Student: The target is a bacterial EPS-associated MarR family transcriptional regulator.

Target sequence: MNESTQFRILKYIHDNPRVTQRELAGITGASLGKVNYCLRALADRGLVKISNFKKSQNRRAYIYKLTPRGIDEKIRLTSRFLQIKIKEYEALKAEIQDLQEELEYAHNKD

Starting minibinder: SEEEYEELKKKLKKIAKKLFERSEEHFEILEKFSGGDEEEREIFSKYASRLINLLDEIIELVQ

Co-folded model of the target and the binder:
């Protein structure tokens, strides 16, 4: 299970504990089977608590809640992905600065 | 705890805010290409879009 899918699931269920697995599949772009596998893996790791209840005669509904460890993991992943984006920003900044130098050189050459 | 979570979330948002403030300098550099020839305007469009998309991704991360 990649950390991007794990993060998106943790983030979304934190704000939407009654989300369906089909909705999570749409949000993450993952298959329904992969979402189910990811949720079970998160629960096995103690990050998510899954509760179920009878919604009607022949249907069951699920409620997802992040455990304290799940909240900590969500924060850790947020911080990690932010650091990755900061590195991407620094690289883009350097490219933009190079463009400025090229523009100044072209103007001075003429 | 919820208090510790909210405090960390605020710290992450503050980092993102500082990145946004610094990005203004780079948009100003890119603006120099917006009034140029077609090649320069294409450079502006390409890099401005990349910078905007990156900033949008950062906003999503910290919400």
């Amino acid at each position: 299970m990649n950390e991007s899918t794990q993060f998106r699931i943790l983030k979304y269920i934190h704000d939407n504990p009654r989300v369906t697995q089909r909705e999570l599949a749409g949000i993450t772009g993952a298959s329904l089977g992969k979402v189910n596998y990811c949720l079970r893996a998160l629960a096995d790791r103690g990050l998510v608590k899954i509760s179920n209840f009878k919604k009607s005669q022949n249907r069951r509904a699920y409620i997802y809640k992040l455990t304290p460890r799940g909240i900590d993991e969500k924060i850790r992943l947020t911080s990690r992905f932010l650091q990755i984006k900061i590195k991407e920003y620094e690289a883009l900044k350097a490219e933009i600065q190079d463009l400025q130098e090229e523009l100044e050189y072209a103007h001075n050459k003429d | 705890s919820e208090e510790e979570y909210e405090e960390l979330k605020k710290k992450l948002k503050k980092i993102a805010k500082k990145l946004f403030e610094r990005s203004e300098e780079h948009f100003e550099i890119l603006e120099k290409f917006s009034g140029g020839d077609e090649e320069e305007r294409e450079i502006f469009s390409k890099y401005a879009s990349r910078l905007i998309n990156l900033l949008d991704e950062i906003i999503e991360l910290v919400q």

All structures and outcomes here are computed predictions for the interface, not measurements.

The first round makes L8I/L12F/Y47K in the binder. Leu8 touches target Ile75, Leu12 touches target Thr78, and Tyr47 lies against target Leu92 and Leu99 while hydrogen-bonding to Glu95. What happens?

Tutor: Predicted affinity is far lower, so the starting design stays. The binder has no reliable placement, and this round cannot separate the three mutations.

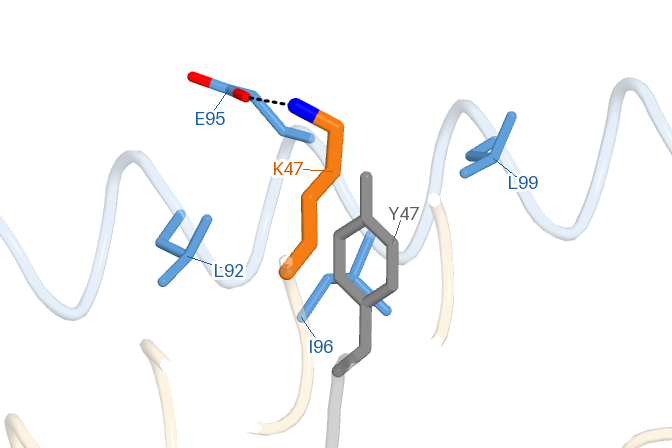
Y47K is shown near target Leu92, Glu95 and Leu99, with the old side chain gray, the new one orange and target residues blue. Dashes in these pictures mark polar contacts in a single prediction; a bond that most other predictions lack is treated as absent in the text.

Student: What about H26L/L30H/R50M? Binder His26 meets target Lys93 and Ile96, Leu30 also meets Ile96, and Arg50 forms a salt bridge with target Glu95.

Tutor: Computed binding goes down sharply, with no dependable pose. Losing the salt bridge or making a hydrophobic contact polar could each contribute.

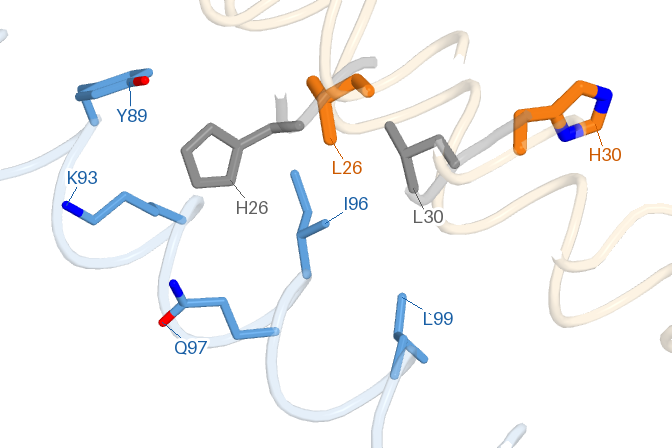
H26L/L30H is overlaid on the earlier design's pose, near target Tyr89, Lys93 and Ile96.

Student: And L61I? Binder Leu61 rests on target Phe7 and Phe81.

Tutor: It is predicted to improve binding and is carried forward. Ile61 contacts target Thr78, Phe81 and Leu82, and binder Val62 now reaches Leu82 too. Branching nearer the backbone may seat this end of the binder's second helix more snugly.

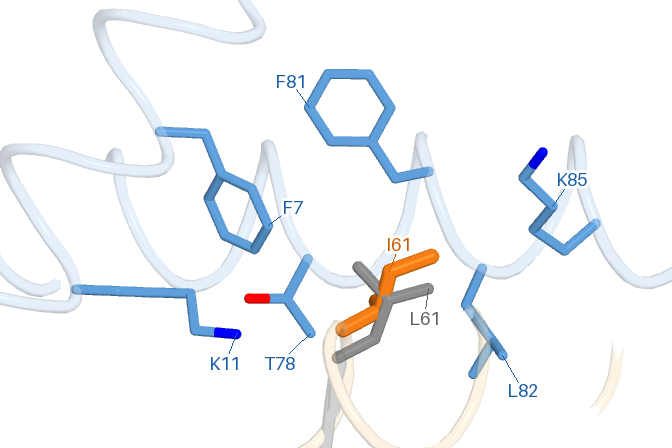
L61I is shown with target Phe7, Thr78, Phe81 and Leu82.

Student: On that helix, Leu54 sits among target Lys85, Glu88 and Tyr89. How does L54F fare?

Tutor: It is computed to be very unfavorable compared with the best design so far. No trustworthy pose emerges; perhaps the rigid ring is too bulky for the space.

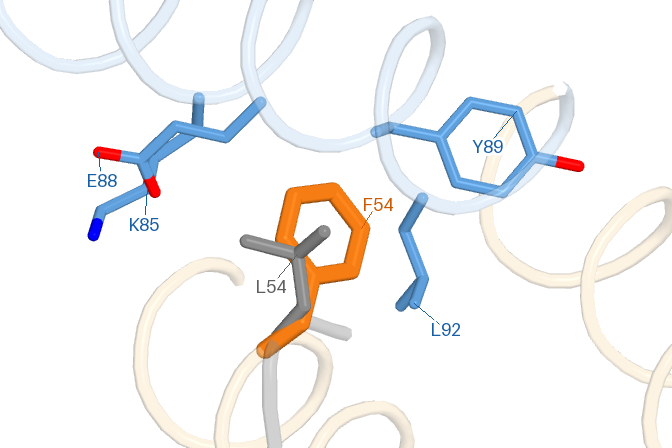
L54F is shown among target Lys85, Glu88, Tyr89 and Leu92.

Student: What about L12F alone? Binder Leu12 currently touches target Thr78 and Leu82.

Tutor: Predicted affinity is higher, and L12F joins L61I. The ring spans target Ile75, Thr78, Ser79 and Leu82, probably covering surface that leucine leaves open, and binder Ile15 regains contact with Leu82. A helpful mutation can thus be part of a losing combination, as in the first round.

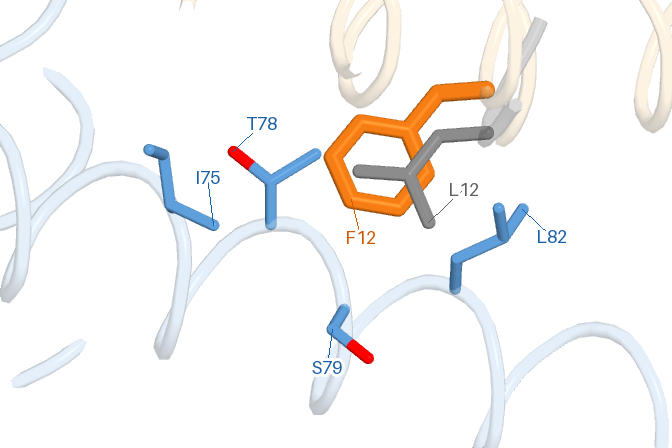
L12F is shown beside target Ile75, Thr78, Ser79 and Leu82.

Student: Binder Leu51 nestles against target Tyr89 and Leu92. What does L51Q do?

Tutor: It is predicted to impair binding severely, and the binder's placement becomes uncertain. A polar amide probably pays for shedding water on this hydrophobic patch.

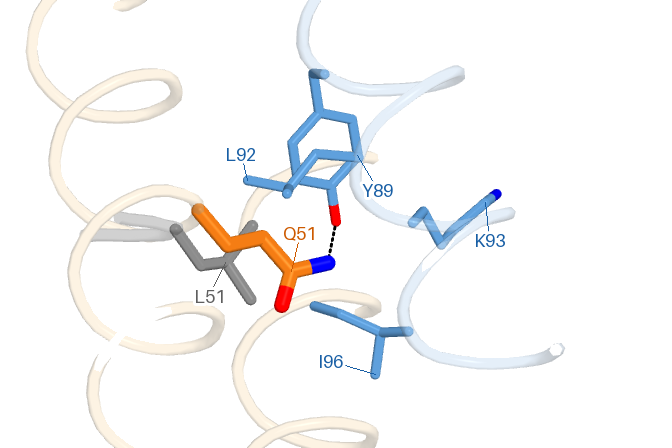
L51Q is shown near target Tyr89, Leu92, Lys93 and Ile96.

Student: And L51R, replacing the same leucine against target Tyr89 and Leu92?

Tutor: Predicted affinity is again far lower. Arg51 only grazes target Leu92, and a new contact between binder Lys32 and target Leu103 does not compensate. Both replacements suggest that position 51 needs a nonpolar side chain.

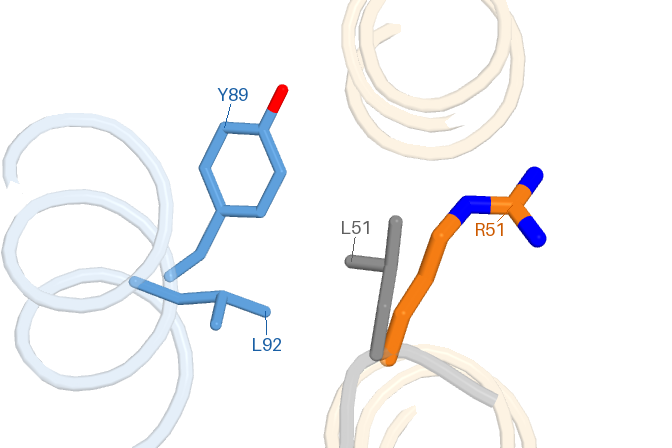
L51R is shown with target Tyr89 and Leu92.

Student: Next is L54M/E57H/Q63M. Binder Leu54 touches target Lys85, Glu88 and Tyr89; Glu57 pairs with target Lys85 but lies near the like-charged Glu88; and Gln63 brushes target Lys11.

Tutor: Computed binding goes down. Met54 trades target Lys85 for Leu92, His57 hydrogen-bonds to Lys85, and Met63 only skims target Lys11 and Asp15. The lost salt bridge may matter, but its effect is not isolated.

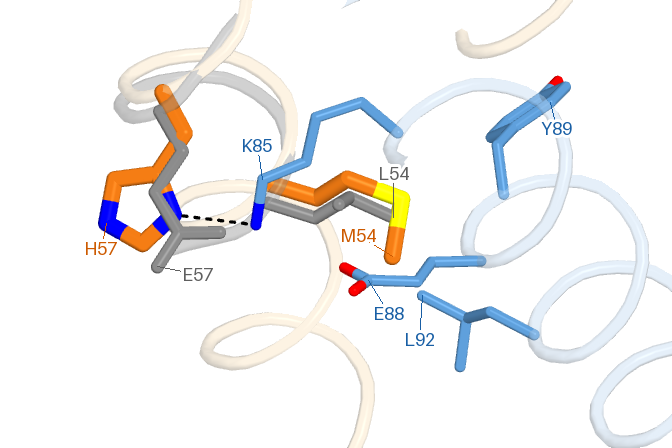
L54M/E57H is shown beside target Lys85, Glu88, Tyr89 and Leu92.

Student: What about I29L/L30N/F33Y? Binder Ile29 and Leu30 share target Ile96, Ile29 also meets target Gln100, and Phe33 covers target Leu99 and Leu103.

Tutor: The set is predicted to be very harmful and gives no reliable pose. Polar Asn30 facing target Ile96 is a plausible cause, though only a guess.

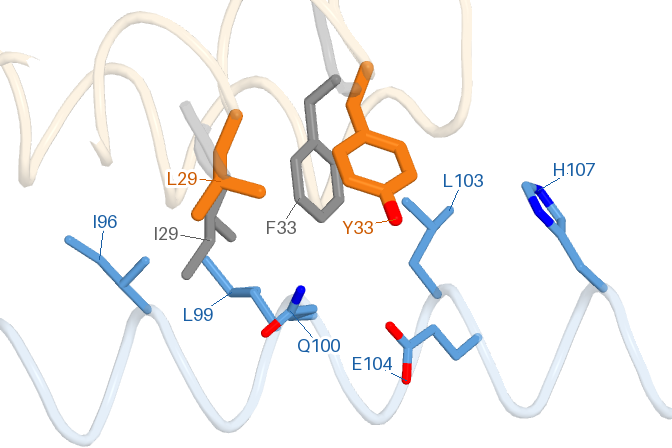
I29L/F33Y is overlaid on the earlier design's pose, near target Ile96, Leu99, Gln100 and Leu103.

Student: Binder Ile61 contacts target Thr78, Phe81 and Leu82. How does I61Y do?

Tutor: Predicted affinity is lower, so isoleucine stays. Tyr61 lies against target Phe7, Phe81 and Lys85. Binder Leu54 loses Lys85, and binder Glu60 loses its backbone hydrogen bond with target Lys11, suggesting that the large ring displaces its neighbors.

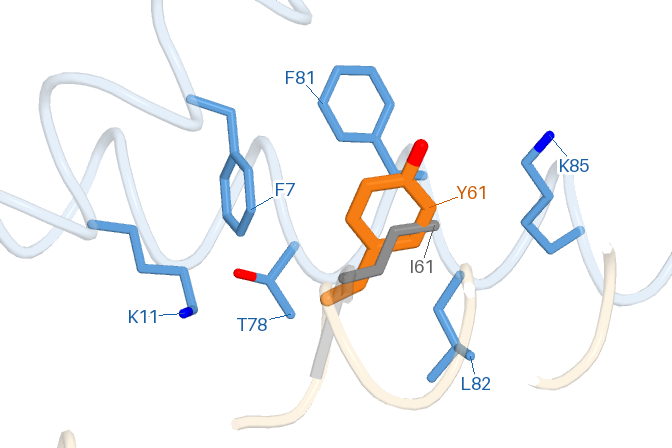
I61Y is shown among target Phe7, Lys11, Phe81 and Lys85.

Student: And E57D, which shortens the binder glutamate that pairs with target Lys85 near Glu88?

Tutor: Computed binding is about the same, and Glu57 stays. Asp57 keeps the salt bridge and avoids target Glu88, but binder Leu54 loses contact with Lys85. These effects may cancel.

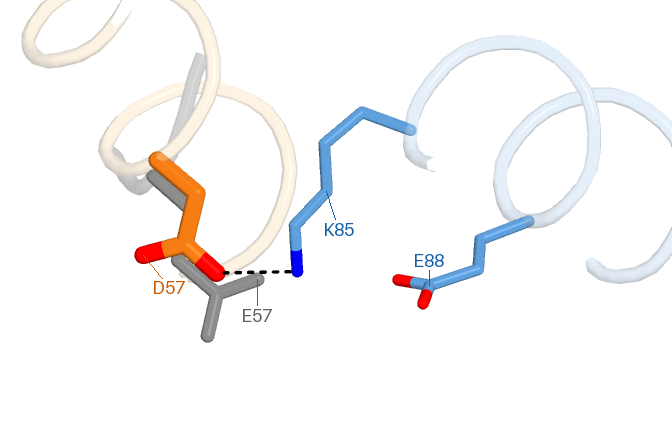
E57D is shown with target Lys85 and Glu88.

Student: What about L19Y/E57P/I58V? Binder Leu19 touches target Tyr89, while binder Glu57 and Ile58 both meet target Lys85.

Tutor: The combination is computed to be strongly unfavorable, with no clear docking position. Proline cannot form the salt bridge and probably distorts the helix, although the other mutations may contribute.

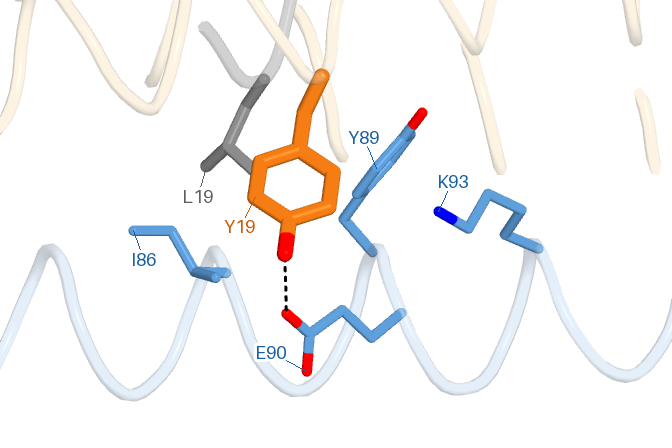
L19Y is shown near target Ile86, Tyr89, Glu90 and Lys93.

Student: What does Y47K do alone? Binder Tyr47 still lies on target Leu92 and Leu99 and hydrogen-bonds to Glu95.

Tutor: Computed binding goes down steeply, and the pose is unresolved. Lysine probably cannot replace the ring's broad surface. This mutation might suffice to explain the first round.

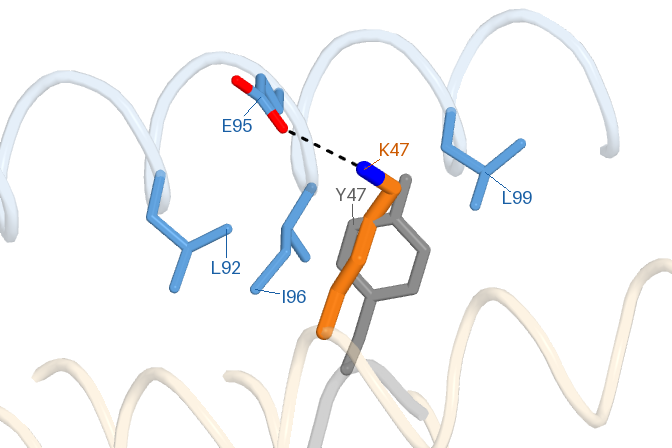
Y47K is shown beside target Leu92, Glu95, Ile96 and Leu99.

Student: Next is Y5E/R22D/H26N. Binder Tyr5 touches target His14, Ile71 and Ile75 and hydrogen-bonds to Lys74. Binder Arg22 grazes target Tyr89, while His26 hydrogen-bonds to that tyrosine and touches target Lys93 and Ile96.

Tutor: Computed binding goes up, and all three join L12F/L61I. Glu5 forms a salt bridge with target Lys74 and a hydrogen bond to His14, while still touching both isoleucines. Asp22 pairs with target Lys93 and hydrogen-bonds to Tyr89, and Asn26 keeps the links to Tyr89 and Ile96. Binder Ser23 and Ile61 gain backbone hydrogen bonds with target Tyr89 and Lys11, respectively. Placing acids opposite lysines is a likely reason, but no single mutation can take the credit.

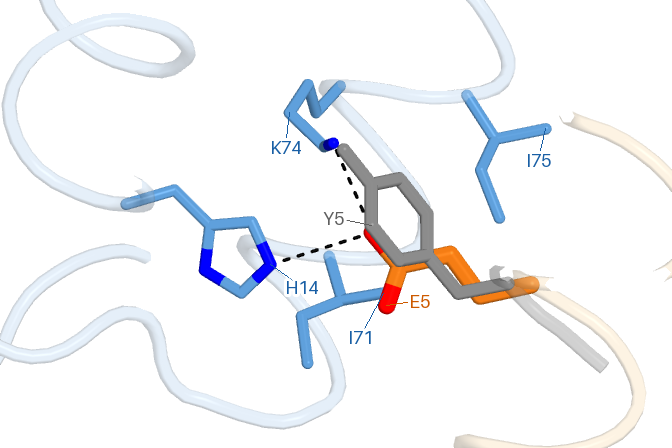
Y5E is shown with target His14, Ile71, Lys74 and Ile75.

Student: And L8I/L19I/F33Y? Binder Leu8 touches target Ile75, Leu19 touches target Tyr89, and Phe33 covers target Leu99 and Leu103.

Tutor: The set is predicted to be harmless but brings no gain, so it is not kept. Ile8 retains its contact, Ile19 adds target Ile86, Tyr33 trades target Leu99 for His107, and binder Tyr47 gains target Ile96. These conservative swaps seem to preserve packing, which adds to the suspicion of L30N in the earlier round containing F33Y.

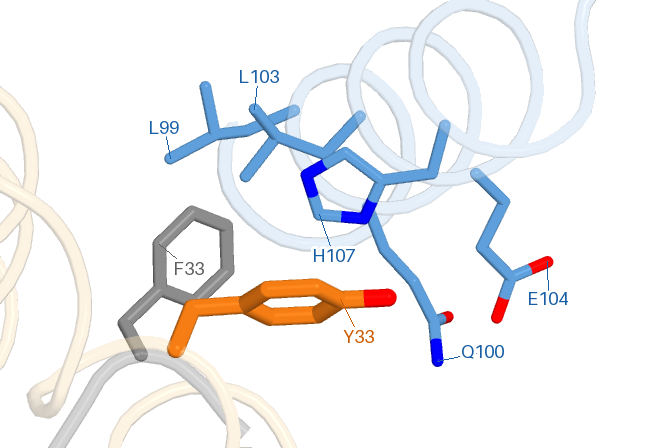
F33Y is shown near target Leu99, Leu103 and His107.

Student: How does Y47K fare in the best design so far, where binder Tyr47 has the same contacts with target Leu92, Glu95 and Leu99?

Tutor: Predicted affinity is much lower. This time Lys47 has a pose, touching target Leu92, Ile96 and Leu99 and forming a salt bridge with Glu95, while binder Phe12 loses target Ile75. The contacts do not readily explain so large a drop, but a charge pair is apparently no substitute for the ring.

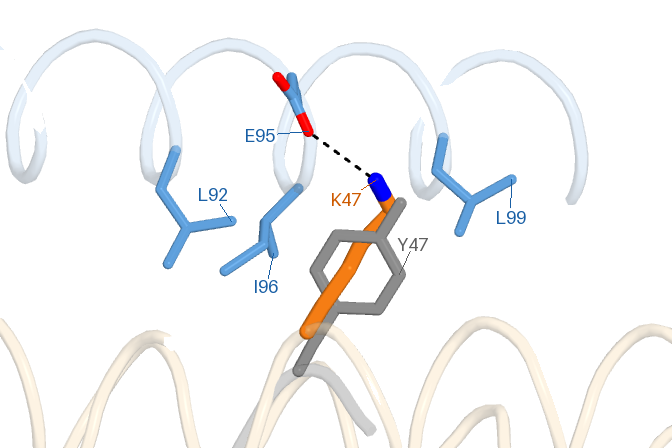
Y47K is shown among target Leu92, Glu95, Ile96 and Leu99.

Student: What about K9Q? Binder Lys9 has no consistent contact with the target.

Tutor: Computed binding is essentially unchanged, and Lys9 stays. Gln9 only brushes target Lys74, so the position is probably too peripheral to matter much.

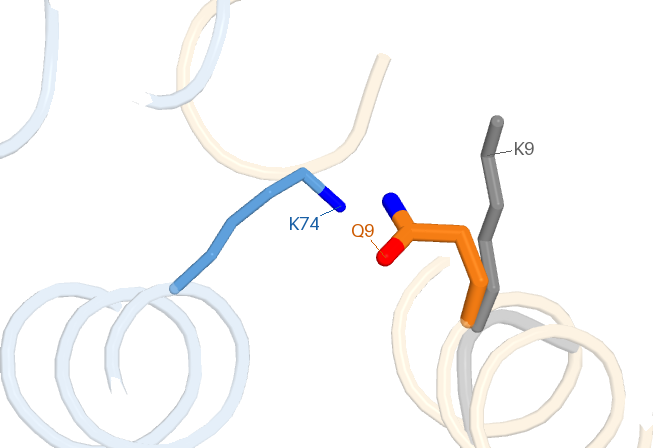
K9Q is shown beside target Lys74.

Student: Which design comes out best overall?

Tutor: The one carrying Y5E/L12F/R22D/H26N/L61I. Its predicted affinity is far higher than the starting design's, and its interface is modelled with confidence.

Final sequence: SEEEEEELKKKFKKIAKKLFEDSEENFEILEKFSGGDEEEREIFSKYASRLINLLDEIIEIVQ

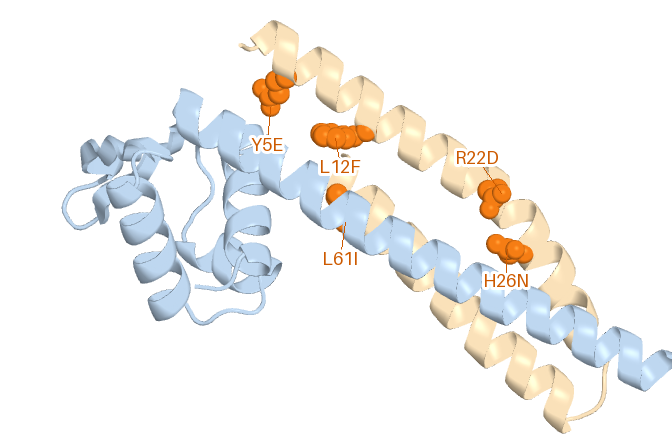
The whole final complex is shown with the target pale blue, the binder pale orange and side chains that differ from the start as orange spheres.

Student: What does this target want from a binder?

Tutor: The predictions favor two helices covering the largely hydrophobic stripe from target Ile71 to Leu103. On the binder, they favor aromatic rings at position 12, over target Ile75 and Leu82, and at 47, over target Leu92 and Leu99. Aliphatic side chains suit the other key sites: leucine at 51 and 54, beside target Tyr89, and isoleucine at 61, beside target Phe81. Position 30 probably should stay hydrophobic too.

Around that core, they favor acids at binder positions 5 and 22, facing target Lys74 and Lys93, together with a hydrogen-bonding residue at 26, though the evidence covers these only as a group. The best design also retains the salt bridges from binder Arg50 and Glu57 to target Glu95 and Lys85.

Conservative changes appear tolerated at binder positions 8, 9, 19, 33 and 57. The predictions argue against lysine at 47, polar or charged residues at 51, bulky rings at 54 or 61 and, less certainly, proline within the second helix.